The target is an ArsR family transcriptional regulator.

Target sequence: MRSASARHPEPIRREPRFRYSLPMASTEDPAPVSADVEALLRNPEGNLEAISETADLFKALATPSRLKMLLVLAHGEATVTHIVESTGLSQPLVSQHLKFLRGLHLVGVNRIGREAYYSLKDDHVAHIILDALAHTVELHEH

Starting binder sequence: PSEARLQELEQELADLFDALDEPDGETPESIRQAWALERAREALTEAEYDRVMVRAGERSAEMRA

Here is the predicted structure of the unmutated complex.
Amino acid sequence: MRSASARHPEPIRREPRFRYSLPMASTEDPAPVSADVEALLRNPEGNLEAISETADLFKALATPSRLKMLLVLAHGEATVTHIVESTGLSQPLVSQHLKFLRGLHLVGVNRIGREAYYSLKDDHVAHIILDALAHTVELHEH
Amino acid sequence: PSEARLQELEQELADLFDALDEPDGETPESIRQAWALERAREALTEAEYDRVMVRAGERSAEMRA
Repeated sequence: MRSASARHPEPIRREPRFRYSLPMASTEDPAPVSADVEALLRNPEGNLEAISETADLFKALATPSRLKMLLVLAHGEATVTHIVESTGLSQPLVSQHLKFLRGLHLVGVNRIGREAYYSLKDDHVAHIILDALAHTVELHEH
Repeated sequence: PSEARLQELEQELADLFDALDEPDGETPESIRQAWALERAREALTEAEYDRVMVRAGERSAEMRA
């Protein structure tokens, strides 16, 4: 209970990278993302594929053991051993989920010497996971 | 899910893991297969899914030996 250092201006106290706030009545259109989303929703074939793939992504992230591993990777590349130590999951479970996540093309591997270093394929997945966790943690903070 | 369904998923995952172990095994085809399997895991609990994942890895290792 005595973490005086927990009160410094950490990323938790900064605004999220993606601003999650209710827009006020405004004469300004949102960033290009809003226009792109409207175009996507009007395109029947492209819309269905992109929306379906996005839904699949959320389903793939919705496994607690897998989410723990992905949170480790959101902070930087890691070995199987590092993920095991950080998450408390068994090594066979970590290894098989990492292989499957490679199959989903969500995780990459870089082999240096005898070590395999795993990382997230892009920053978008990292941002999604970290923002979701930040949201949840903020609901429980006092 | 039935034991038969779990065995089907286990075998399909093992086949995917075999493909991924090949040089350049992350192909558009194996990626599509992985996503198809992720969609098919439906009603499995986390414990069931994790168990099937580990068993599939063991089966894949046995097939390669």

All structures and binding effects described here are computed rather than measured, and they may be mistaken.

Following E42Q, predicted binding to the target is essentially unaltered. Binder Glu42, in helix 2, has no lasting partner, whereas the glutamine rests against target Lys59. The added contact brings no evident benefit, and the starting design remains the reference, the best design so far on which each mutant is built.

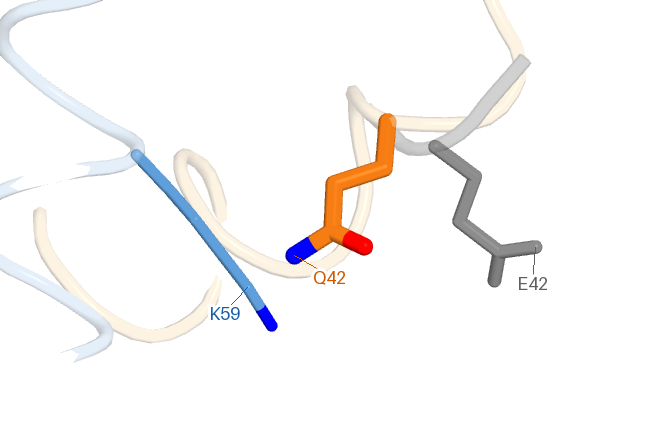
E42Q beside target Lys59, with the old side chain in gray, the new one in orange and the target in blue. In every panel, a dashed line is a polar contact in that particular model; only those that persist from model to model count as bonds in the text.

Consider F17Y/D21K, which is predicted to worsen binding greatly. In helix 1 of the reference, Phe17 lies against target Lys99 and Phe100, and Asp21 forms a salt bridge with that lysine. The mutant cannot be placed reliably on the target. A lysine at position 21 would face a like charge, but this pair does not separate the effects of the two swaps.

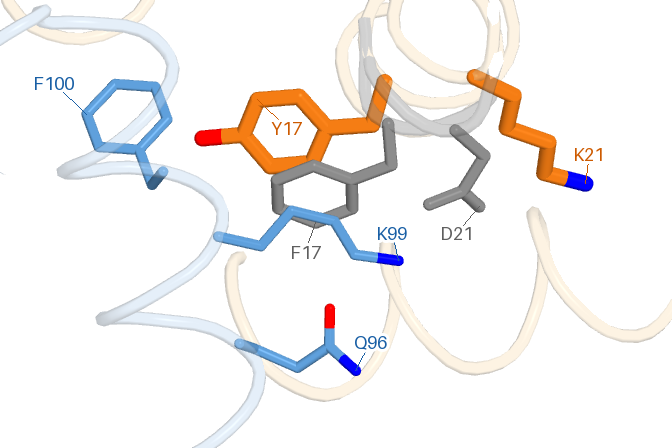
F17Y/D21K laid onto the reference pose, with target Gln96, Lys99 and Phe100.

With A34V, binding is expected to decrease relative to the reference. Binder Ala34, in helix 2, sits against target Gly103 and Leu104, and the valine mutant has no well-defined bound position. The helices probably approach too closely here to admit a branched side chain.

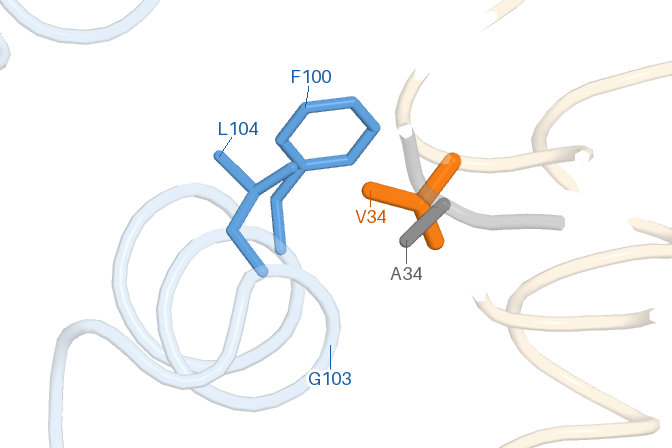
A34V with target Phe100, Gly103 and Leu104.

D50N pushes predicted binding upward, and this mutant becomes the reference. In binder helix 3, Asn50 hydrogen bonds to target Ser65 and His97 and touches Leu93, just as the aspartate does. Elsewhere, binder Phe17 gains contact with target Gln96, while binder Arg41 loses its hydrogen bond to the backbone of target Lys59. A neutral amide may supply the same local bonds at a lower cost of shedding water.

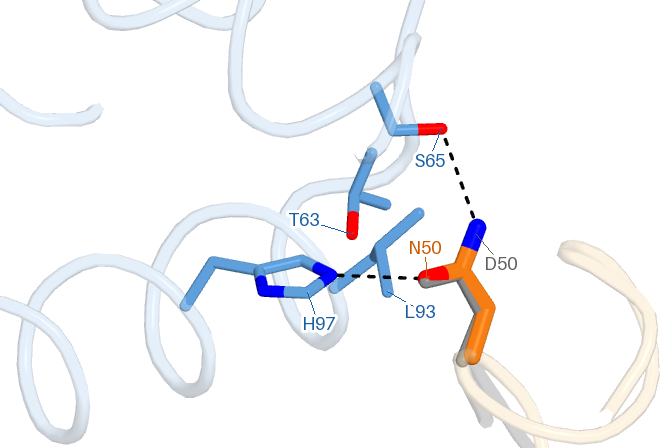
D50N with target Thr63, Ser65, Leu93 and His97.

S30T/I31R, compared with the reference, is predicted to enhance affinity, and both helix 2 swaps are carried forward. Binder residue 30 still only grazes target Gly103, and residue 31 still leans on target His105. The new contacts arise elsewhere: binder Glu26 forms a salt bridge with target Lys121, and binder Ala34 reaches target Phe100. A small adjustment of the loop and helix could account for the gain, though neither swap can be credited alone.

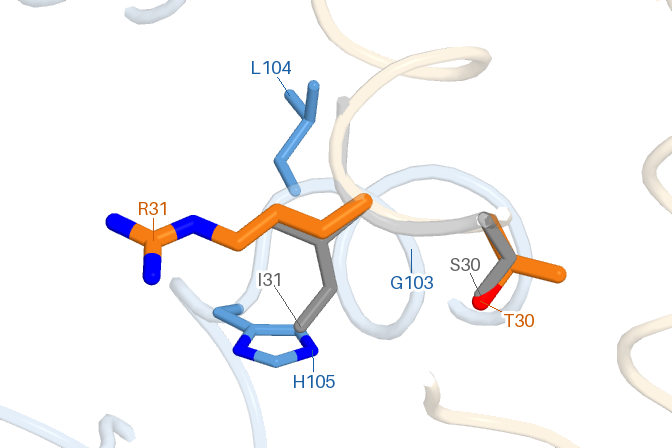
S30T/I31R with target Gly103, Leu104 and His105.

Following N50Y, predicted binding is sharply reduced. No dependable complex emerges once binder Asn50 is replaced by tyrosine. The ring is probably too large for the space among target Ser65, Leu93 and His97, and its hydroxyl too distant to reproduce the amide's hydrogen bonds.

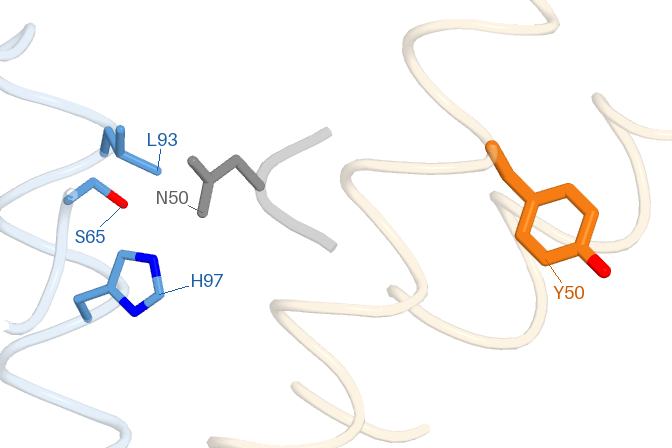
N50Y superimposed on the reference pose, with target Ser65, Leu93 and His97.

Consider E46I, which makes modelled binding much worse. Binder Glu46, in helix 3, lies against target Thr63 and Pro64 and hydrogen bonds to both the backbone and the side chain of Ser65. The mutant's placement is uncertain, plausibly because an isoleucine side chain can make neither bond.

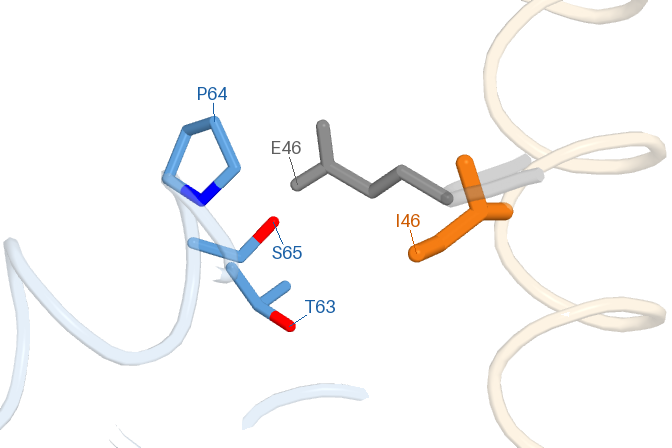
E46I with target Thr63, Pro64 and Ser65.

Once N50L is introduced, binding is expected to fall far below that of the reference. The mutant finds no convincing bound arrangement. Leucine is close to asparagine in size but cannot hydrogen bond to target Ser65 or His97, which suggests that binder position 50 needs polarity as well as a compact shape.

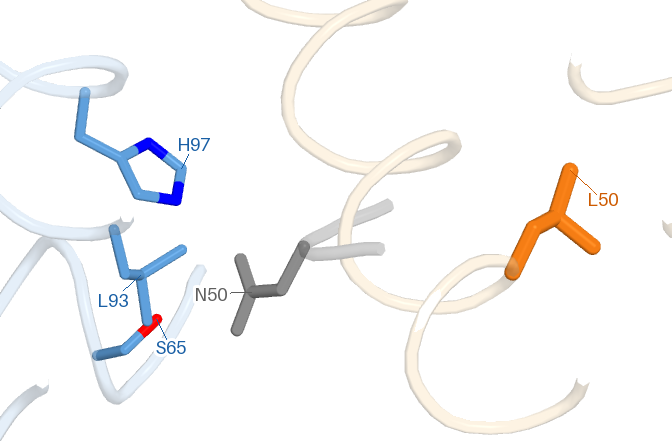
N50L laid onto the reference pose, with target Ser65, Leu93 and His97.

L13F/L20P pushes predicted binding steeply downward. In binder helix 1, Leu13 touches target Phe100, while Leu20 rests on target Lys99 and Gly103 and hydrogen bonds through its backbone to Arg102. The mutant complex is too uncertain to interpret. Proline may distort the end of the helix and phenylalanine may crowd the target's ring, and either could be responsible.

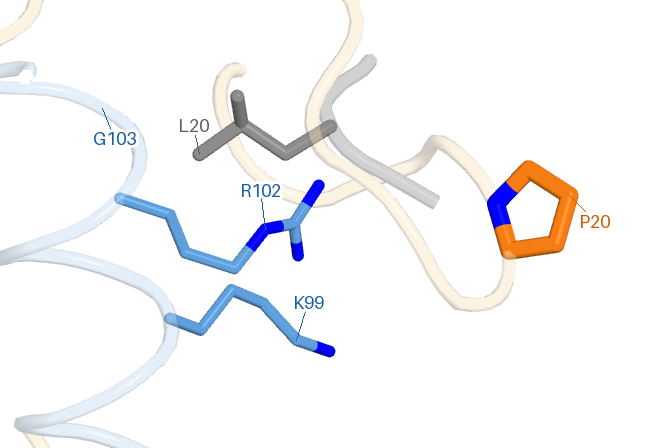
The L20P swap superimposed on the reference pose, with target Lys99, Arg102 and Gly103.

F17Y alone, compared with the reference, is predicted to reduce affinity greatly. Binder Tyr17 keeps the phenylalanine's contacts with target Gln96, Lys99 and Phe100 and adds a hydrogen bond to the Gln96 backbone, while binder Glu42 gains contact with target Lys59. These contacts do not explain the loss, although burying a hydroxyl may cost more than its bond returns. This swap may thus have been enough to impair the earlier F17Y/D21K mutant.

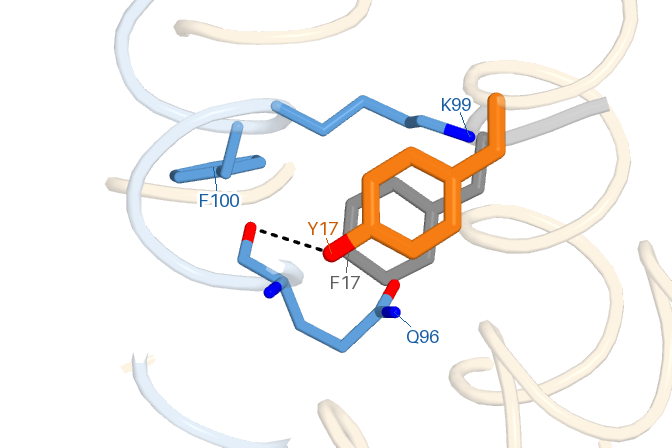
F17Y with target Gln96, Lys99 and Phe100.

Following E42I, computed binding is reduced. Binder Glu42 only brushes target Lys59, and isoleucine makes no persistent contact, so the contacts say little about the decline. Since glutamine was tolerated earlier, a flexible polar side chain may suit this position better than a branched hydrophobic one.

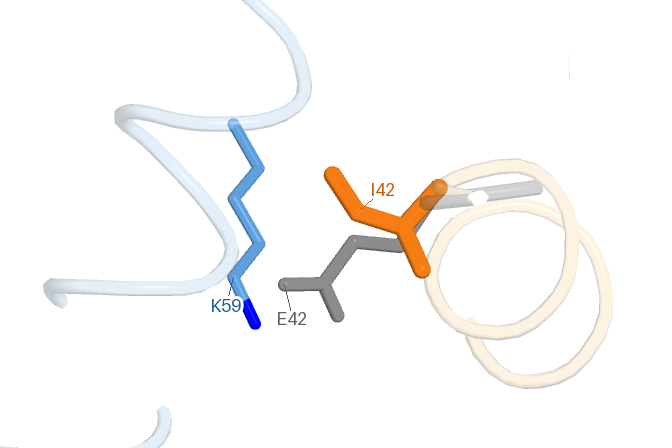
E42I with target Lys59.

Consider R31I/N50E, which worsens predicted binding. The restored binder Ile31 still contacts target His105. Binder Glu50 keeps its contacts with target Ser65 and Leu93 but lacks the hydrogen bond to His97. Binder Glu46 also loses its bond to the Ser65 side chain, and binder Tyr49 and Ala34 part from target His97 and Phe100, respectively. The longer glutamate may disturb this polar cluster, although its effect is not isolated from that of R31I.

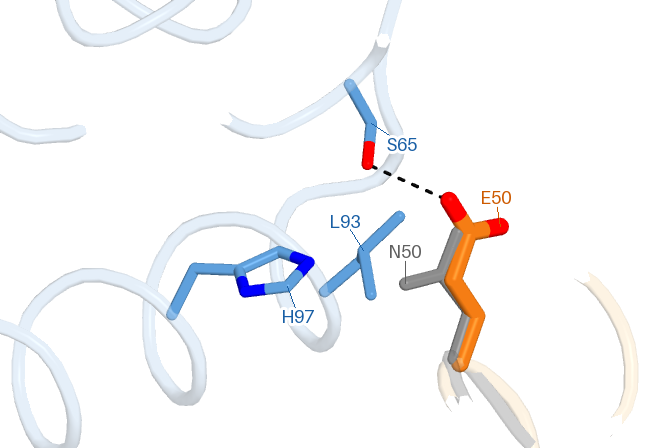
The N50E swap with target Ser65, Leu93 and His97.

With L13N, binding is expected to decrease severely relative to the reference. Binder Leu13 is among the hydrophobic residues surrounding target Phe100, and the asparagine mutant yields no trustworthy complex. A short polar side chain probably covers that ring poorly and may also destabilize helix 1.

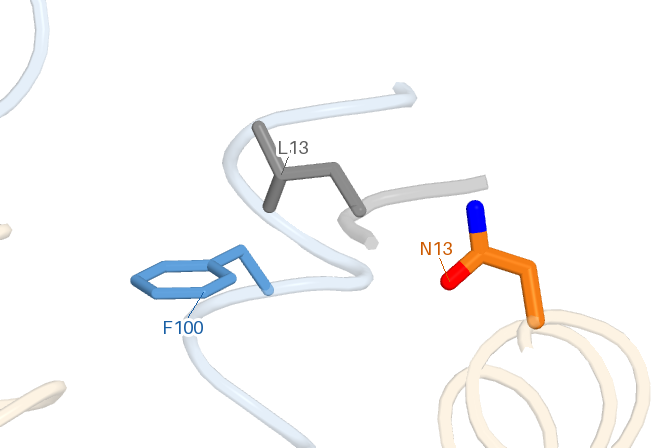
L13N laid onto the reference pose, with target Phe100.

R31L moves predicted binding neither up nor down appreciably, so the reference keeps Arg31. Leucine preserves the contact with target His105 and also reaches Leu104. A positive charge therefore seems unnecessary at this binder position, where the aliphatic part of either side chain may serve.

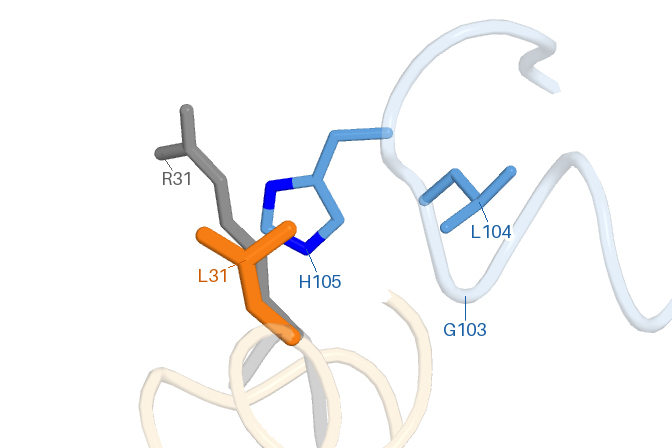
R31L with target Gly103, Leu104 and His105.

E46S, compared with the reference, is predicted to reduce affinity. Serine maintains none of binder Glu46's contacts with target Thr63, Pro64 and Ser65. Binder Asn50 also loses target Leu93 and its hydrogen bond to His97, and binder Ala34 loses target Phe100. Together with E46I, this suggests that position 46 needs both reach and hydrogen bonding to hold helix 3 in place.

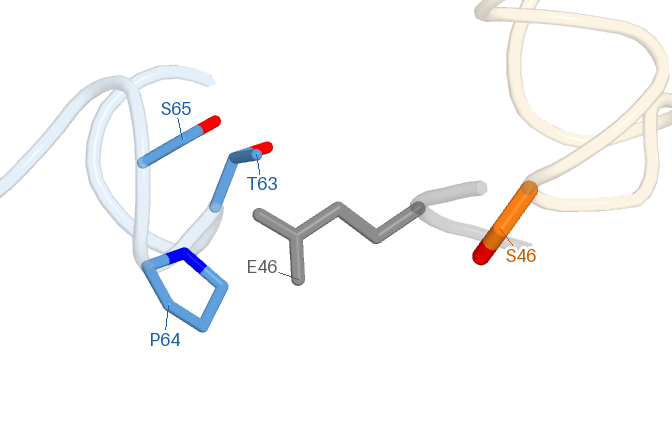
E46S with target Thr63, Pro64 and Ser65.

Following Y49F, predicted binding is enhanced, and the mutant becomes the reference. Binder Tyr49, in helix 3, hydrogen bonds to target Arg66 and lies against Arg66 and His97, whereas phenylalanine contacts target Phe100. Binder Ala34 and Val54 lose touch with target Phe100 and Pro92, respectively. Removing the hydroxyl may free the ring to join the hydrophobic cluster around Phe100, outweighing the lost bond.

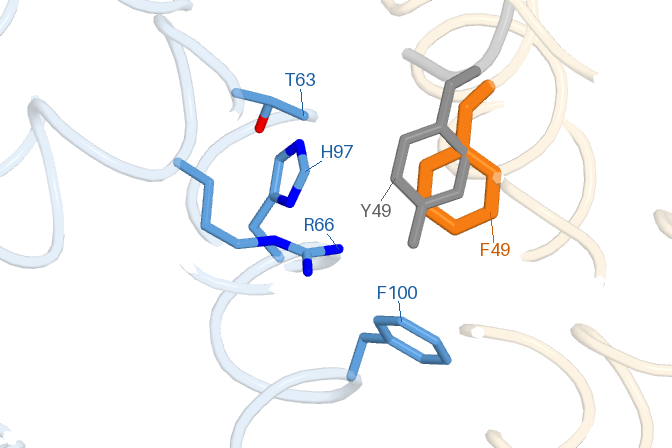
Y49F with target Thr63, Arg66, His97 and Phe100.

Consider M53I, which improves modelled binding and is carried forward. In binder helix 3, isoleucine meets target Gln96, His97 and Phe100 just as methionine does, and the neighboring binder Val54 regains target Pro92. With the partners of residue 53 unchanged, the benefit may come from a less flexible side chain filling the same space.

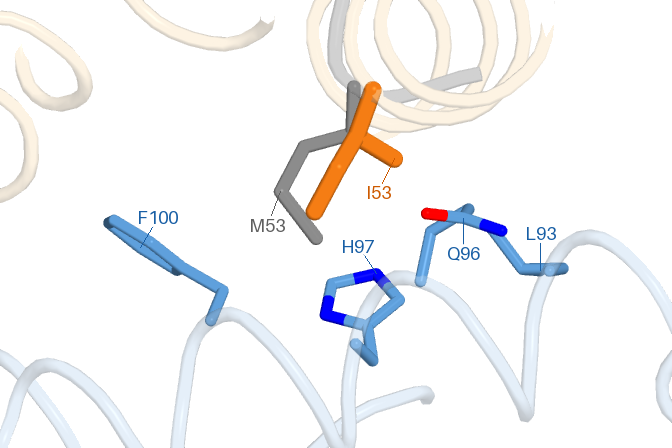
M53I with target Leu93, Gln96, His97 and Phe100.

Once E38M/R41M is introduced, binding is expected to stay about level with the reference, and the swaps are not kept. In binder helix 2, Met38 retains contact with target Ala60 and Phe100 but loses Leu104 and the glutamate's salt bridge to Arg66. Binder Met41 only grazes target Phe100, giving up the arginine's hydrogen bond to the Lys59 backbone but also removing a positive charge near Arg66. Binder Trp35 and Phe49 gain target Leu106 and Arg66, respectively, while binder Leu37 loses Phe100. The lost attractions may be offset by the new packing and relieved repulsion.

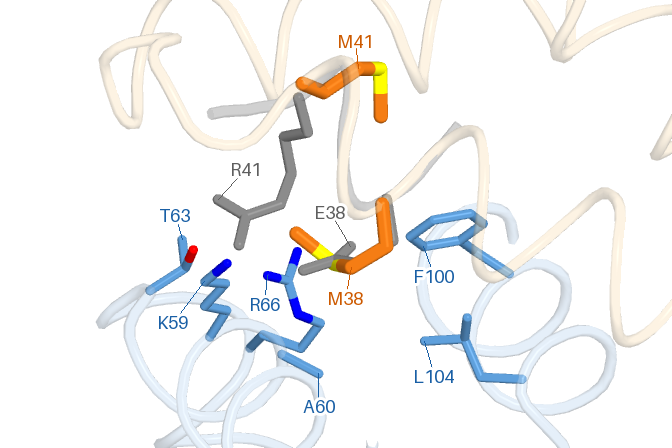
E38M/R41M with target Lys59, Ala60, Thr63, Arg66, Phe100 and Leu104.

Q33R leaves predicted binding about where it was, and the reference stands. Neither side chain at this position in binder helix 2 engages the target consistently, which probably explains the indifference. Binder Trp35 gains contact with target Leu106, without apparent benefit.

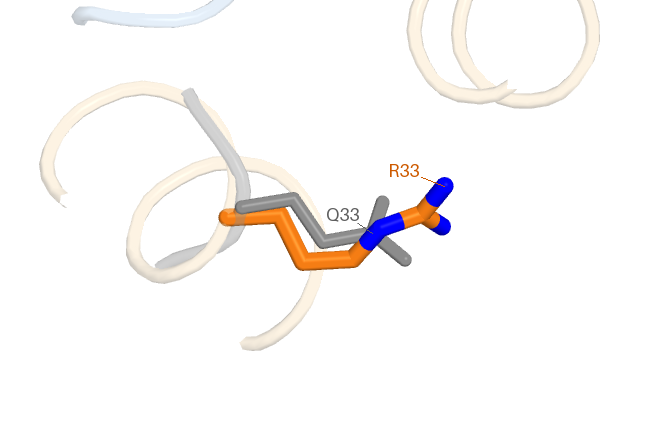
Q33R, with no target residue near enough to be drawn.

The best design overall is the reference established by M53I. It carries S30T/I31R/Y49F/D50N/M53I, has a confidently modelled interface and is predicted to bind far better than the starting design.

Final binder sequence: PSEARLQELEQELADLFDALDEPDGETPETRRQAWALERAREALTEAEFNRVIVRAGERSAEMRA

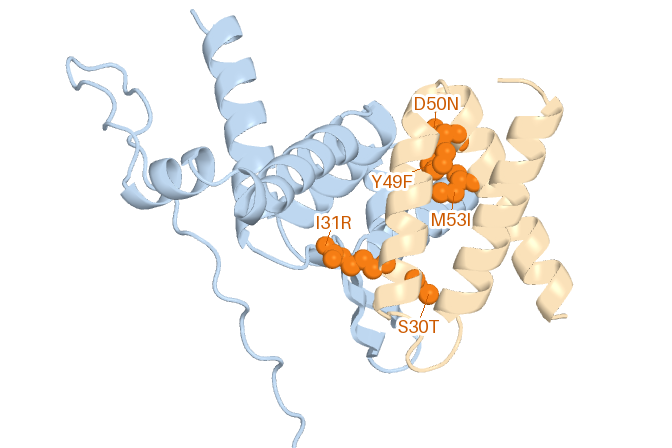
The final complex, with the target in pale blue, the binder in pale orange and the side chains that differ from the start as orange spheres.

The predictions favor a binder that surrounds target Phe100 with hydrophobic side chains, here Leu13, Leu16, Phe17, Leu37, Phe49 and Ile53. Phenylalanine is preferred to tyrosine at binder positions 17 and 49, even though tyrosine can add a hydrogen bond, and isoleucine is preferred to methionine at 53. Beside this cluster, the polar site around target Ser65 and His97 is best served by a long hydrogen bond acceptor at binder position 46 and a compact neutral amide at 50. A small residue suits binder position 34, opposite target Gly103 and Leu104. Binder Trp35 and the salt bridges made by Asp21, Glu26, Glu38 and Arg39 also line the modelled interface, although no mutant tests them individually.

The binder is predicted to tolerate leucine at 31, arginine at 33, glutamine at 42 and paired methionines at 38 and 41. The predictions argue against asparagine at 13, valine at 34, isoleucine at 42, short or nonpolar side chains at 46 and bulky or nonpolar ones at 50. Proline at 20, phenylalanine at 13, lysine at 21 and glutamate at 50 also warrant caution, though each appears only alongside another swap.